Client: Which surface of the target does the binder cover?

Consultant: A mostly helical patch, with adjoining loop and strand, on a PadR family transcriptional regulator from Geminicoccus harenae. The binder is a nanobody. Every structure and outcome here is a computer prediction, not a measurement.

Client: These are the sequences, each numbered consecutively rather than by an antibody scheme.

Target: MSIRPGGLSWSVLMAVHKRRGNAYGVTIREEVSAQSRREPSFGAIYTTLQRLEDDGLLTSREGDPTPERGGRAKRLYELTAPGLRALQEASAGLQSQLEGFAVAGGRAG

Starting nanobody: QVQLVESGGGLVQAGGSLRLSCAASRSIASFFTMGWYRQAPGKQRELVADIFSAGFTIYADSVKGRFTIARDNAKNTAYLQMNSLKPEDTAVYYCNAVEFSEPVQTLWGQGTQVTVSS

Every edit is to the nanobody. Take Ala54 to Phe, in CDR2, where alanine rests against the target's Gln88.

Consultant: Predicted binding is about the same. Phenylalanine reaches the target's Ala92, but the binder's Ser53 loses a backbone hydrogen bond to Gln88, perhaps offsetting that. The starting design remains the current lead.

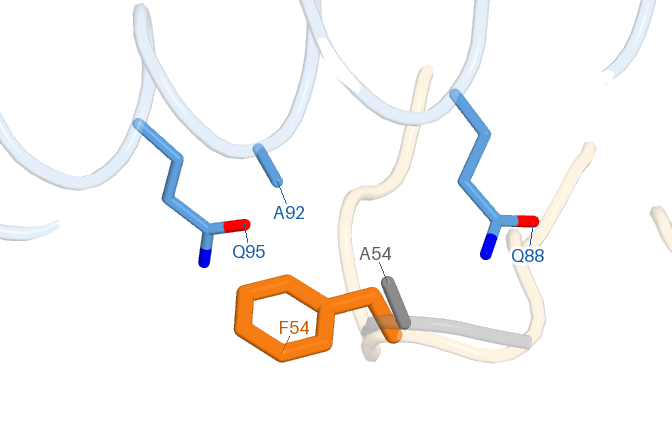
Ala54 to Phe near target Gln88 and Ala92, with the old side chain gray, the new orange and target residues blue. Throughout, dashed lines are the polar contacts of just the one model drawn; the text goes by what most predictions agree on, which may be fewer bonds.

Client: And Phe56 to Ser? This CDR2 ring lies against target Met14, Ser91 and Gln95, and its backbone hydrogen-bonds to Gln95.

Consultant: That is predicted to weaken binding. Serine trades those contacts for one with Ala92, and is probably too small to cover the patch.

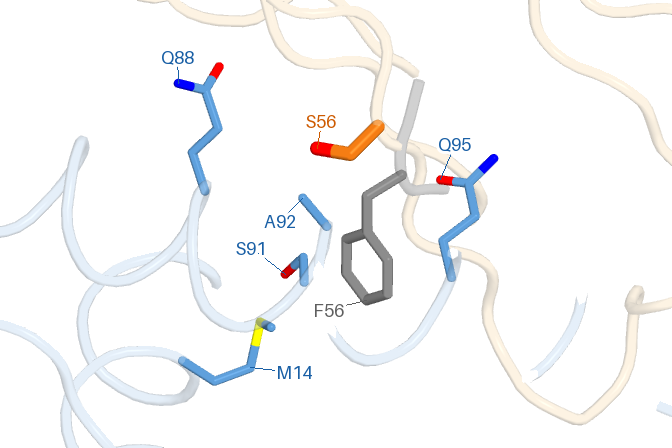
Phe56 to Ser, with target Met14, Ser91, Ala92 and Gln95.

Client: In CDR1, Phe32 contacts the target's Leu84 and Arg85. What about Phe32 to Tyr?

Consultant: The prediction hardly moves. Tyrosine keeps both contacts and adds Ala81, so the hydroxyl seems to fit without contributing much.

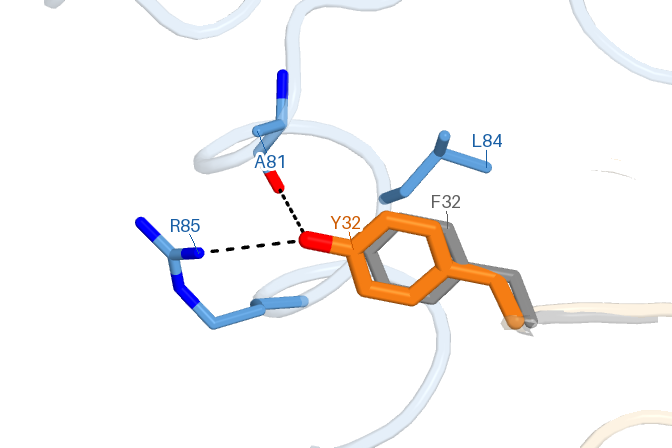
Phe32 to Tyr beside target Ala81, Leu84 and Arg85.

Client: Ser53 to Gln? This CDR2 serine makes backbone and side-chain hydrogen bonds to the target's Gln88.

Consultant: Predicted binding holds level. Only the backbone bond remains, suggesting that serine's hydroxyl is dispensable.

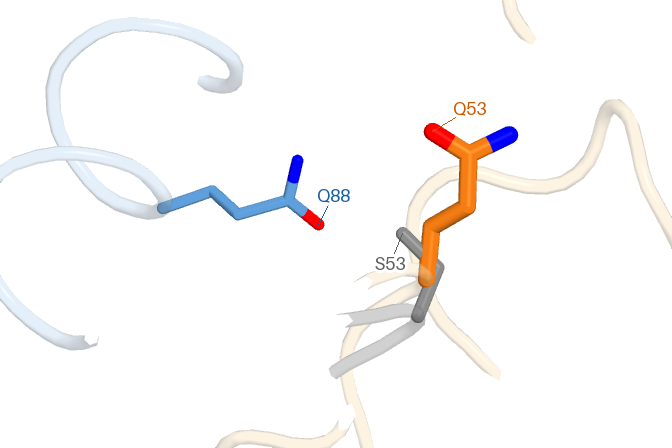
Ser53 to Gln beside target Gln88.

Client: What about Asp50 to Asn with Ile58 to Trp, both in CDR2? Aspartate hydrogen-bonds to target His17, and isoleucine touches Met14 and Lys18.

Consultant: The pair is predicted to bind far more weakly, with no reliable placement on the target. Removing the charge by His17 or crowding in tryptophan could be responsible; the two can't be separated.

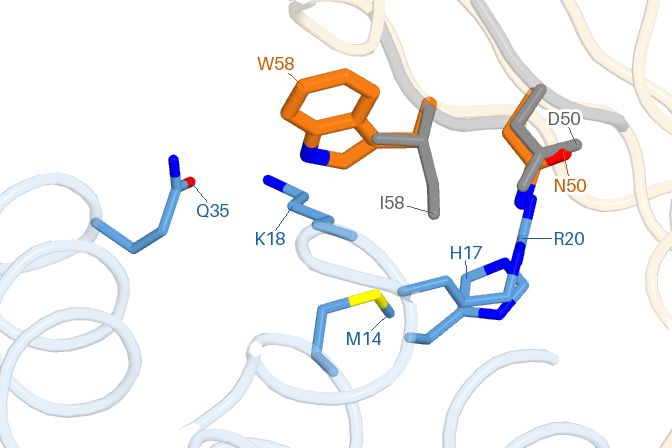
Asp50 to Asn and Ile58 to Trp, overlaid on the earlier pose, near target Met14, His17 and Lys18.

Client: Gly55 to Gln in CDR2, with Phe100 to Glu in CDR3? The old residues just graze target Gln95 and Arg85, respectively.

Consultant: Predicted binding is essentially unchanged. Gln55 stays peripheral, Glu100 forms a salt bridge with Arg85, and the binder's Val104 loses target Thr80. A salt bridge exposed to water may gain little.

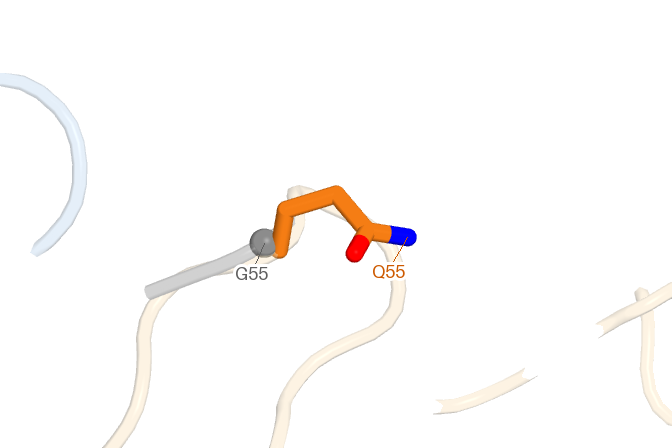
Close-up of Gly55 to Gln.

Client: Phe52 to Tyr? This CDR2 ring sits against the target's Leu87 and Gln88.

Consultant: It is predicted to weaken binding sharply, and no dependable pose emerges. Possibly the hydroxyl ends up in a snug, nonpolar spot without a partner.

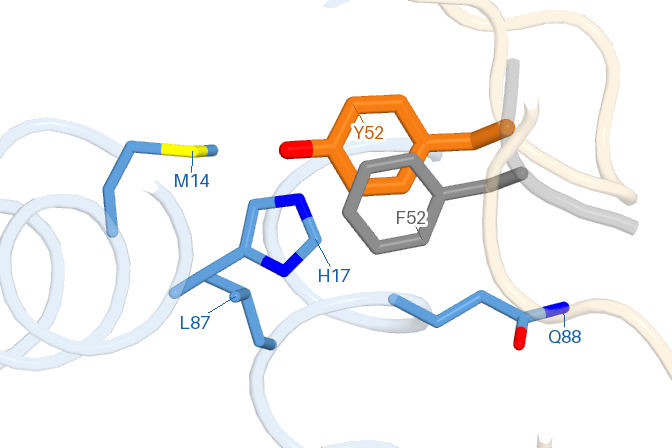
Phe52 to Tyr among target Met14, His17, Leu87 and Gln88.

Client: How about Phe32 to Ile, replacing the ring against target Leu84 and Arg85?

Consultant: Little changes in predicted binding, although isoleucine only brushes Leu84 and Gln88. With tyrosine also tolerated, this position looks permissive.

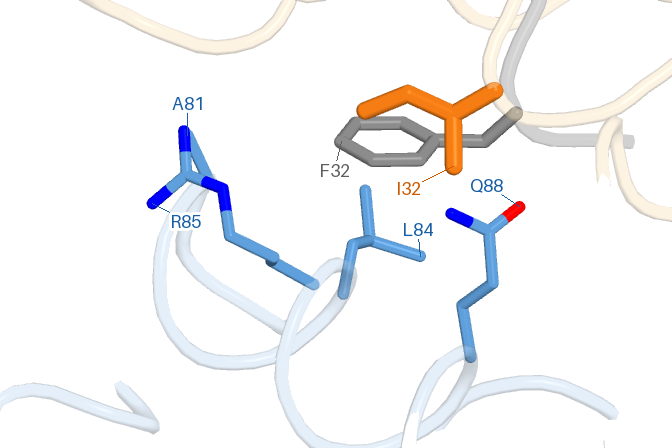
Phe32 to Ile near target Leu84, Arg85 and Gln88.

Client: Ile58 to Asn, at the residue touching target Met14 and Lys18?

Consultant: This design is predicted to bind more tightly and becomes the current lead. Asparagine keeps Lys18, while the binder's Phe52 gains Met14, His17 and Ser91. Binder Tyr37 and Asn96 lose hydrogen bonds to target Arg20. The compact, polar side chain may let Phe52 settle in more fully.

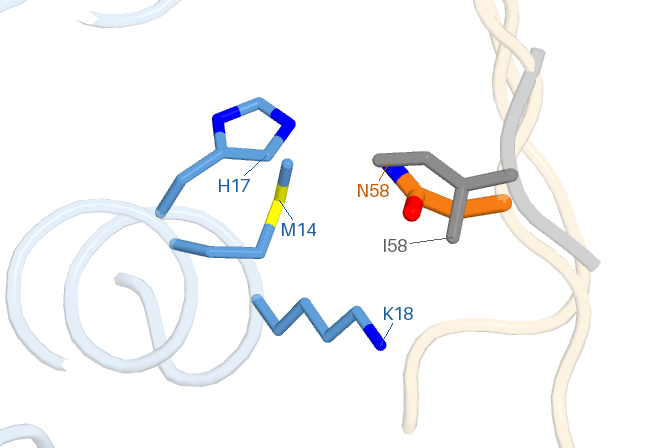
Ile58 to Asn beside target Met14, His17 and Lys18.

Client: On that lead, Phe100 skims the target's Arg85 and Gln88. What does Phe100 to Val do?

Consultant: It is predicted to weaken binding. Valine contacts Ala81 and Leu84, but the binder's Phe52 loses Ser91. Since glutamate was tolerated in an earlier pair, I suspect a shift in fit rather than a need for the ring.

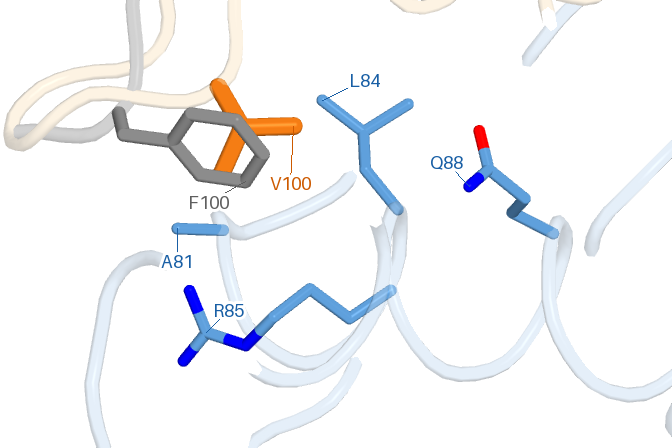
Phe100 to Val with target Ala81, Leu84, Arg85 and Gln88.

Client: Pro103 to Gly? This CDR3 proline has no consistent target contact.

Consultant: The design is predicted to bind more weakly. Glycine makes no lasting contact either. Binder Phe100 gains target Ala81, but Phe52 loses Ser91 and Val104 loses Thr80. Proline restricts the backbone, so it may hold the loop in shape.

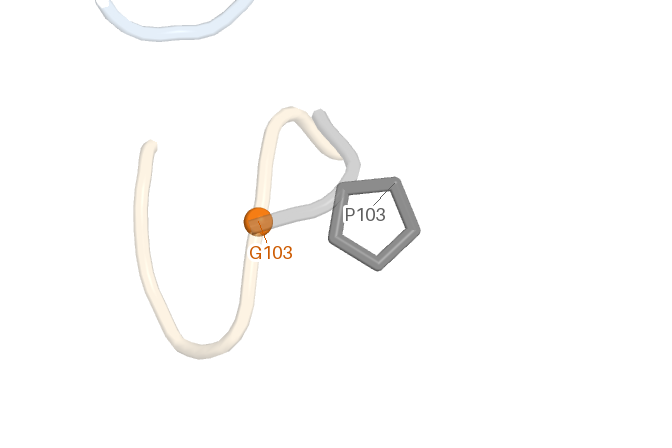
Close-up of Pro103 to Gly.

Client: Ser53 to Gln together with Ala54 to Asn? Serine hydrogen-bonds to target Gln88, and alanine leans on it.

Consultant: Together they are predicted to strengthen binding, and both enter the current lead. Gln53 only grazes Gln88, while Asn54 lies against it and hydrogen-bonds to its backbone. Binder Phe56 loses target Trp10. The new bond is a plausible reason, but asparagine's separate effect is unknown.

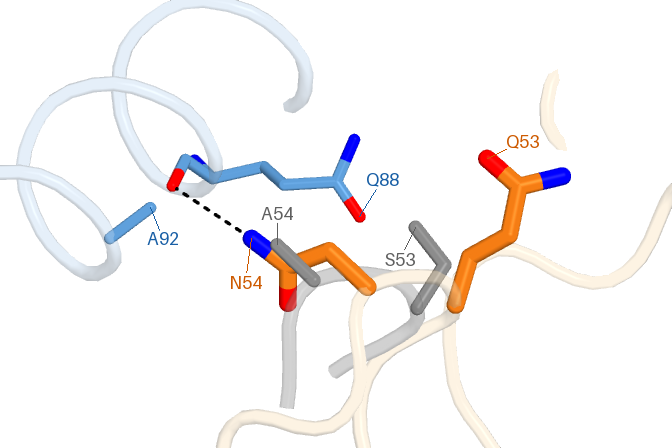
Ser53 to Gln and Ala54 to Asn near target Gln88 and Ala92.

Client: Asn54 to Asp with Val104 to Ala? Asparagine makes that backbone bond, and the CDR3 valine covers target Thr80, Ala81 and Leu84.

Consultant: Predicted binding is much weaker, with no trustworthy pose. Aspartate cannot donate a side-chain hydrogen bond as asparagine does, and alanine offers less nonpolar surface. Either or both could matter.

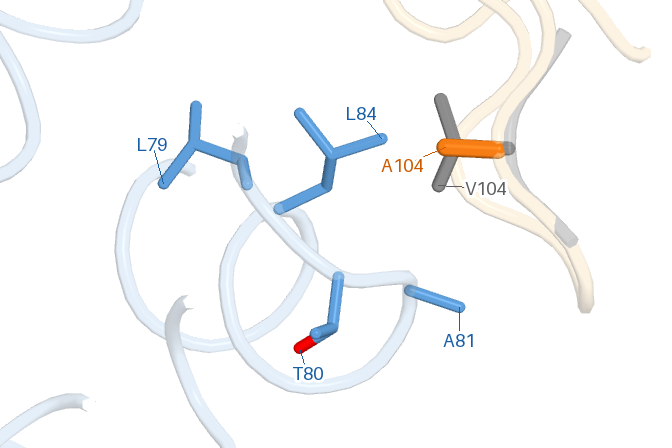
Val104 to Ala, overlaid on the earlier pose, near target Thr80, Ala81 and Leu84.

Client: Thr33 to Ser, in CDR1? Threonine presses against the target's His17.

Consultant: This is predicted to bind more tightly and becomes the current lead. Serine has only faint contact with His17. Dropping a methyl group might ease crowding, though the contacts don't explain the gain.

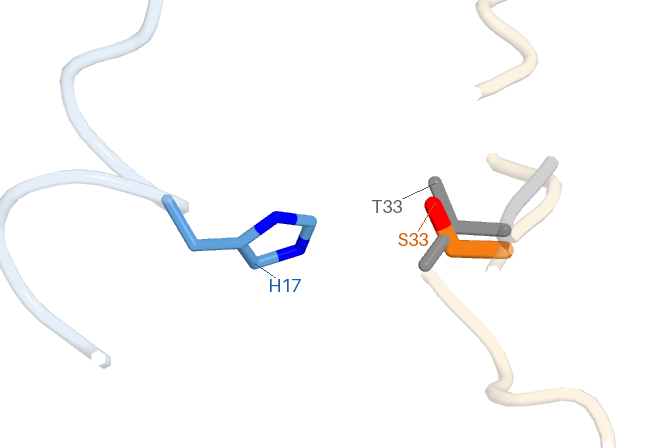
Thr33 to Ser beside target His17.

Client: Phe52 to Trp with Pro103 to Gly? The ring now meets target Met14, His17, Leu87 and Ser91; proline has no regular partner.

Consultant: The combination is predicted to weaken binding. Tryptophan keeps those contacts and glycine adds none, while binder Phe32, Val98 and Phe100 lose target Leu87, Leu84 and Arg85, respectively. Glycine was unfavorable before, so tryptophan may not be the cause.

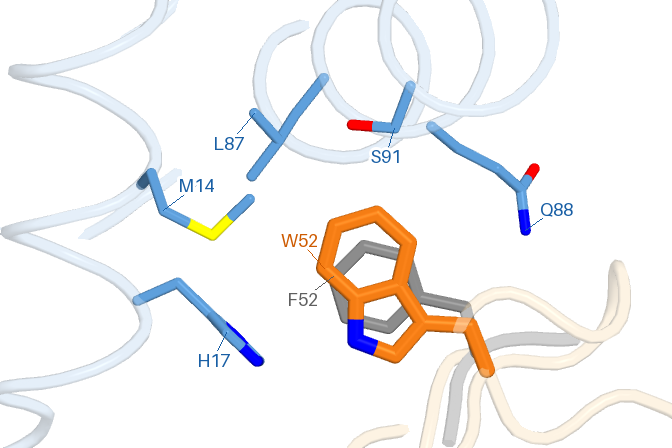
Phe52 to Trp among target Met14, His17, Leu87 and Ser91.

Client: And Pro103 to Gly alone on this lead, where proline still has no stable contact?

Consultant: It is again predicted to bind more weakly. Glycine stays off the target. Binder Phe56 swaps target Met14 for Gln95 and Phe100 gains Ala81, but Phe32 loses Leu87 and Gln53 loses a hydrogen bond to Gln88. A looser loop may unsettle the wider interface.

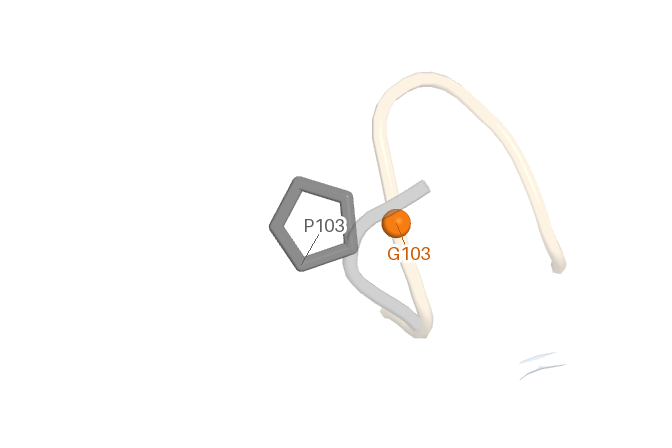
Pro103 to Gly, seen close up.

Client: Which design is best overall?

Consultant: The one carrying Thr33 to Ser, Ser53 to Gln, Ala54 to Asn and Ile58 to Asn. It is predicted to bind far more tightly than the start, with a confidently modelled interface.

Its sequence: QVQLVESGGGLVQAGGSLRLSCAASRSIASFFSMGWYRQAPGKQRELVADIFQNGFTNYADSVKGRFTIARDNAKNTAYLQMNSLKPEDTAVYYCNAVEFSEPVQTLWGQGTQVTVSS

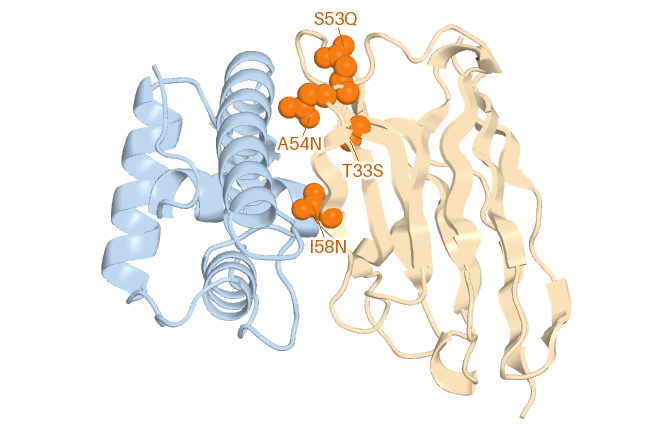
The whole final complex, target pale blue and binder pale orange, with side chains differing from the start as orange spheres.

Client: So what does this target want from a binder?

Consultant: The predictions favor phenylalanines at binder positions 52 and 56, covering the target around Met14 and Ser91. They favor small serine at 33 near target His17, compact asparagine at 58 near Lys18, and the Gln53 and Asn54 pair hydrogen-bonding to Gln88. Binder Pro103 is worth keeping, probably for loop shape, while position 32 seems accommodating.

The best model also has binder Tyr37 and Asp50 hydrogen-bonding to target His17, and nonpolar Val104 against Thr80, Ala81 and Leu84, though none is tested singly. The predictions disfavor tyrosine at 52, serine at 56, valine at 100 and glycine at 103, along with the pairs Asn50 with Trp58 and Asp54 with Ala104.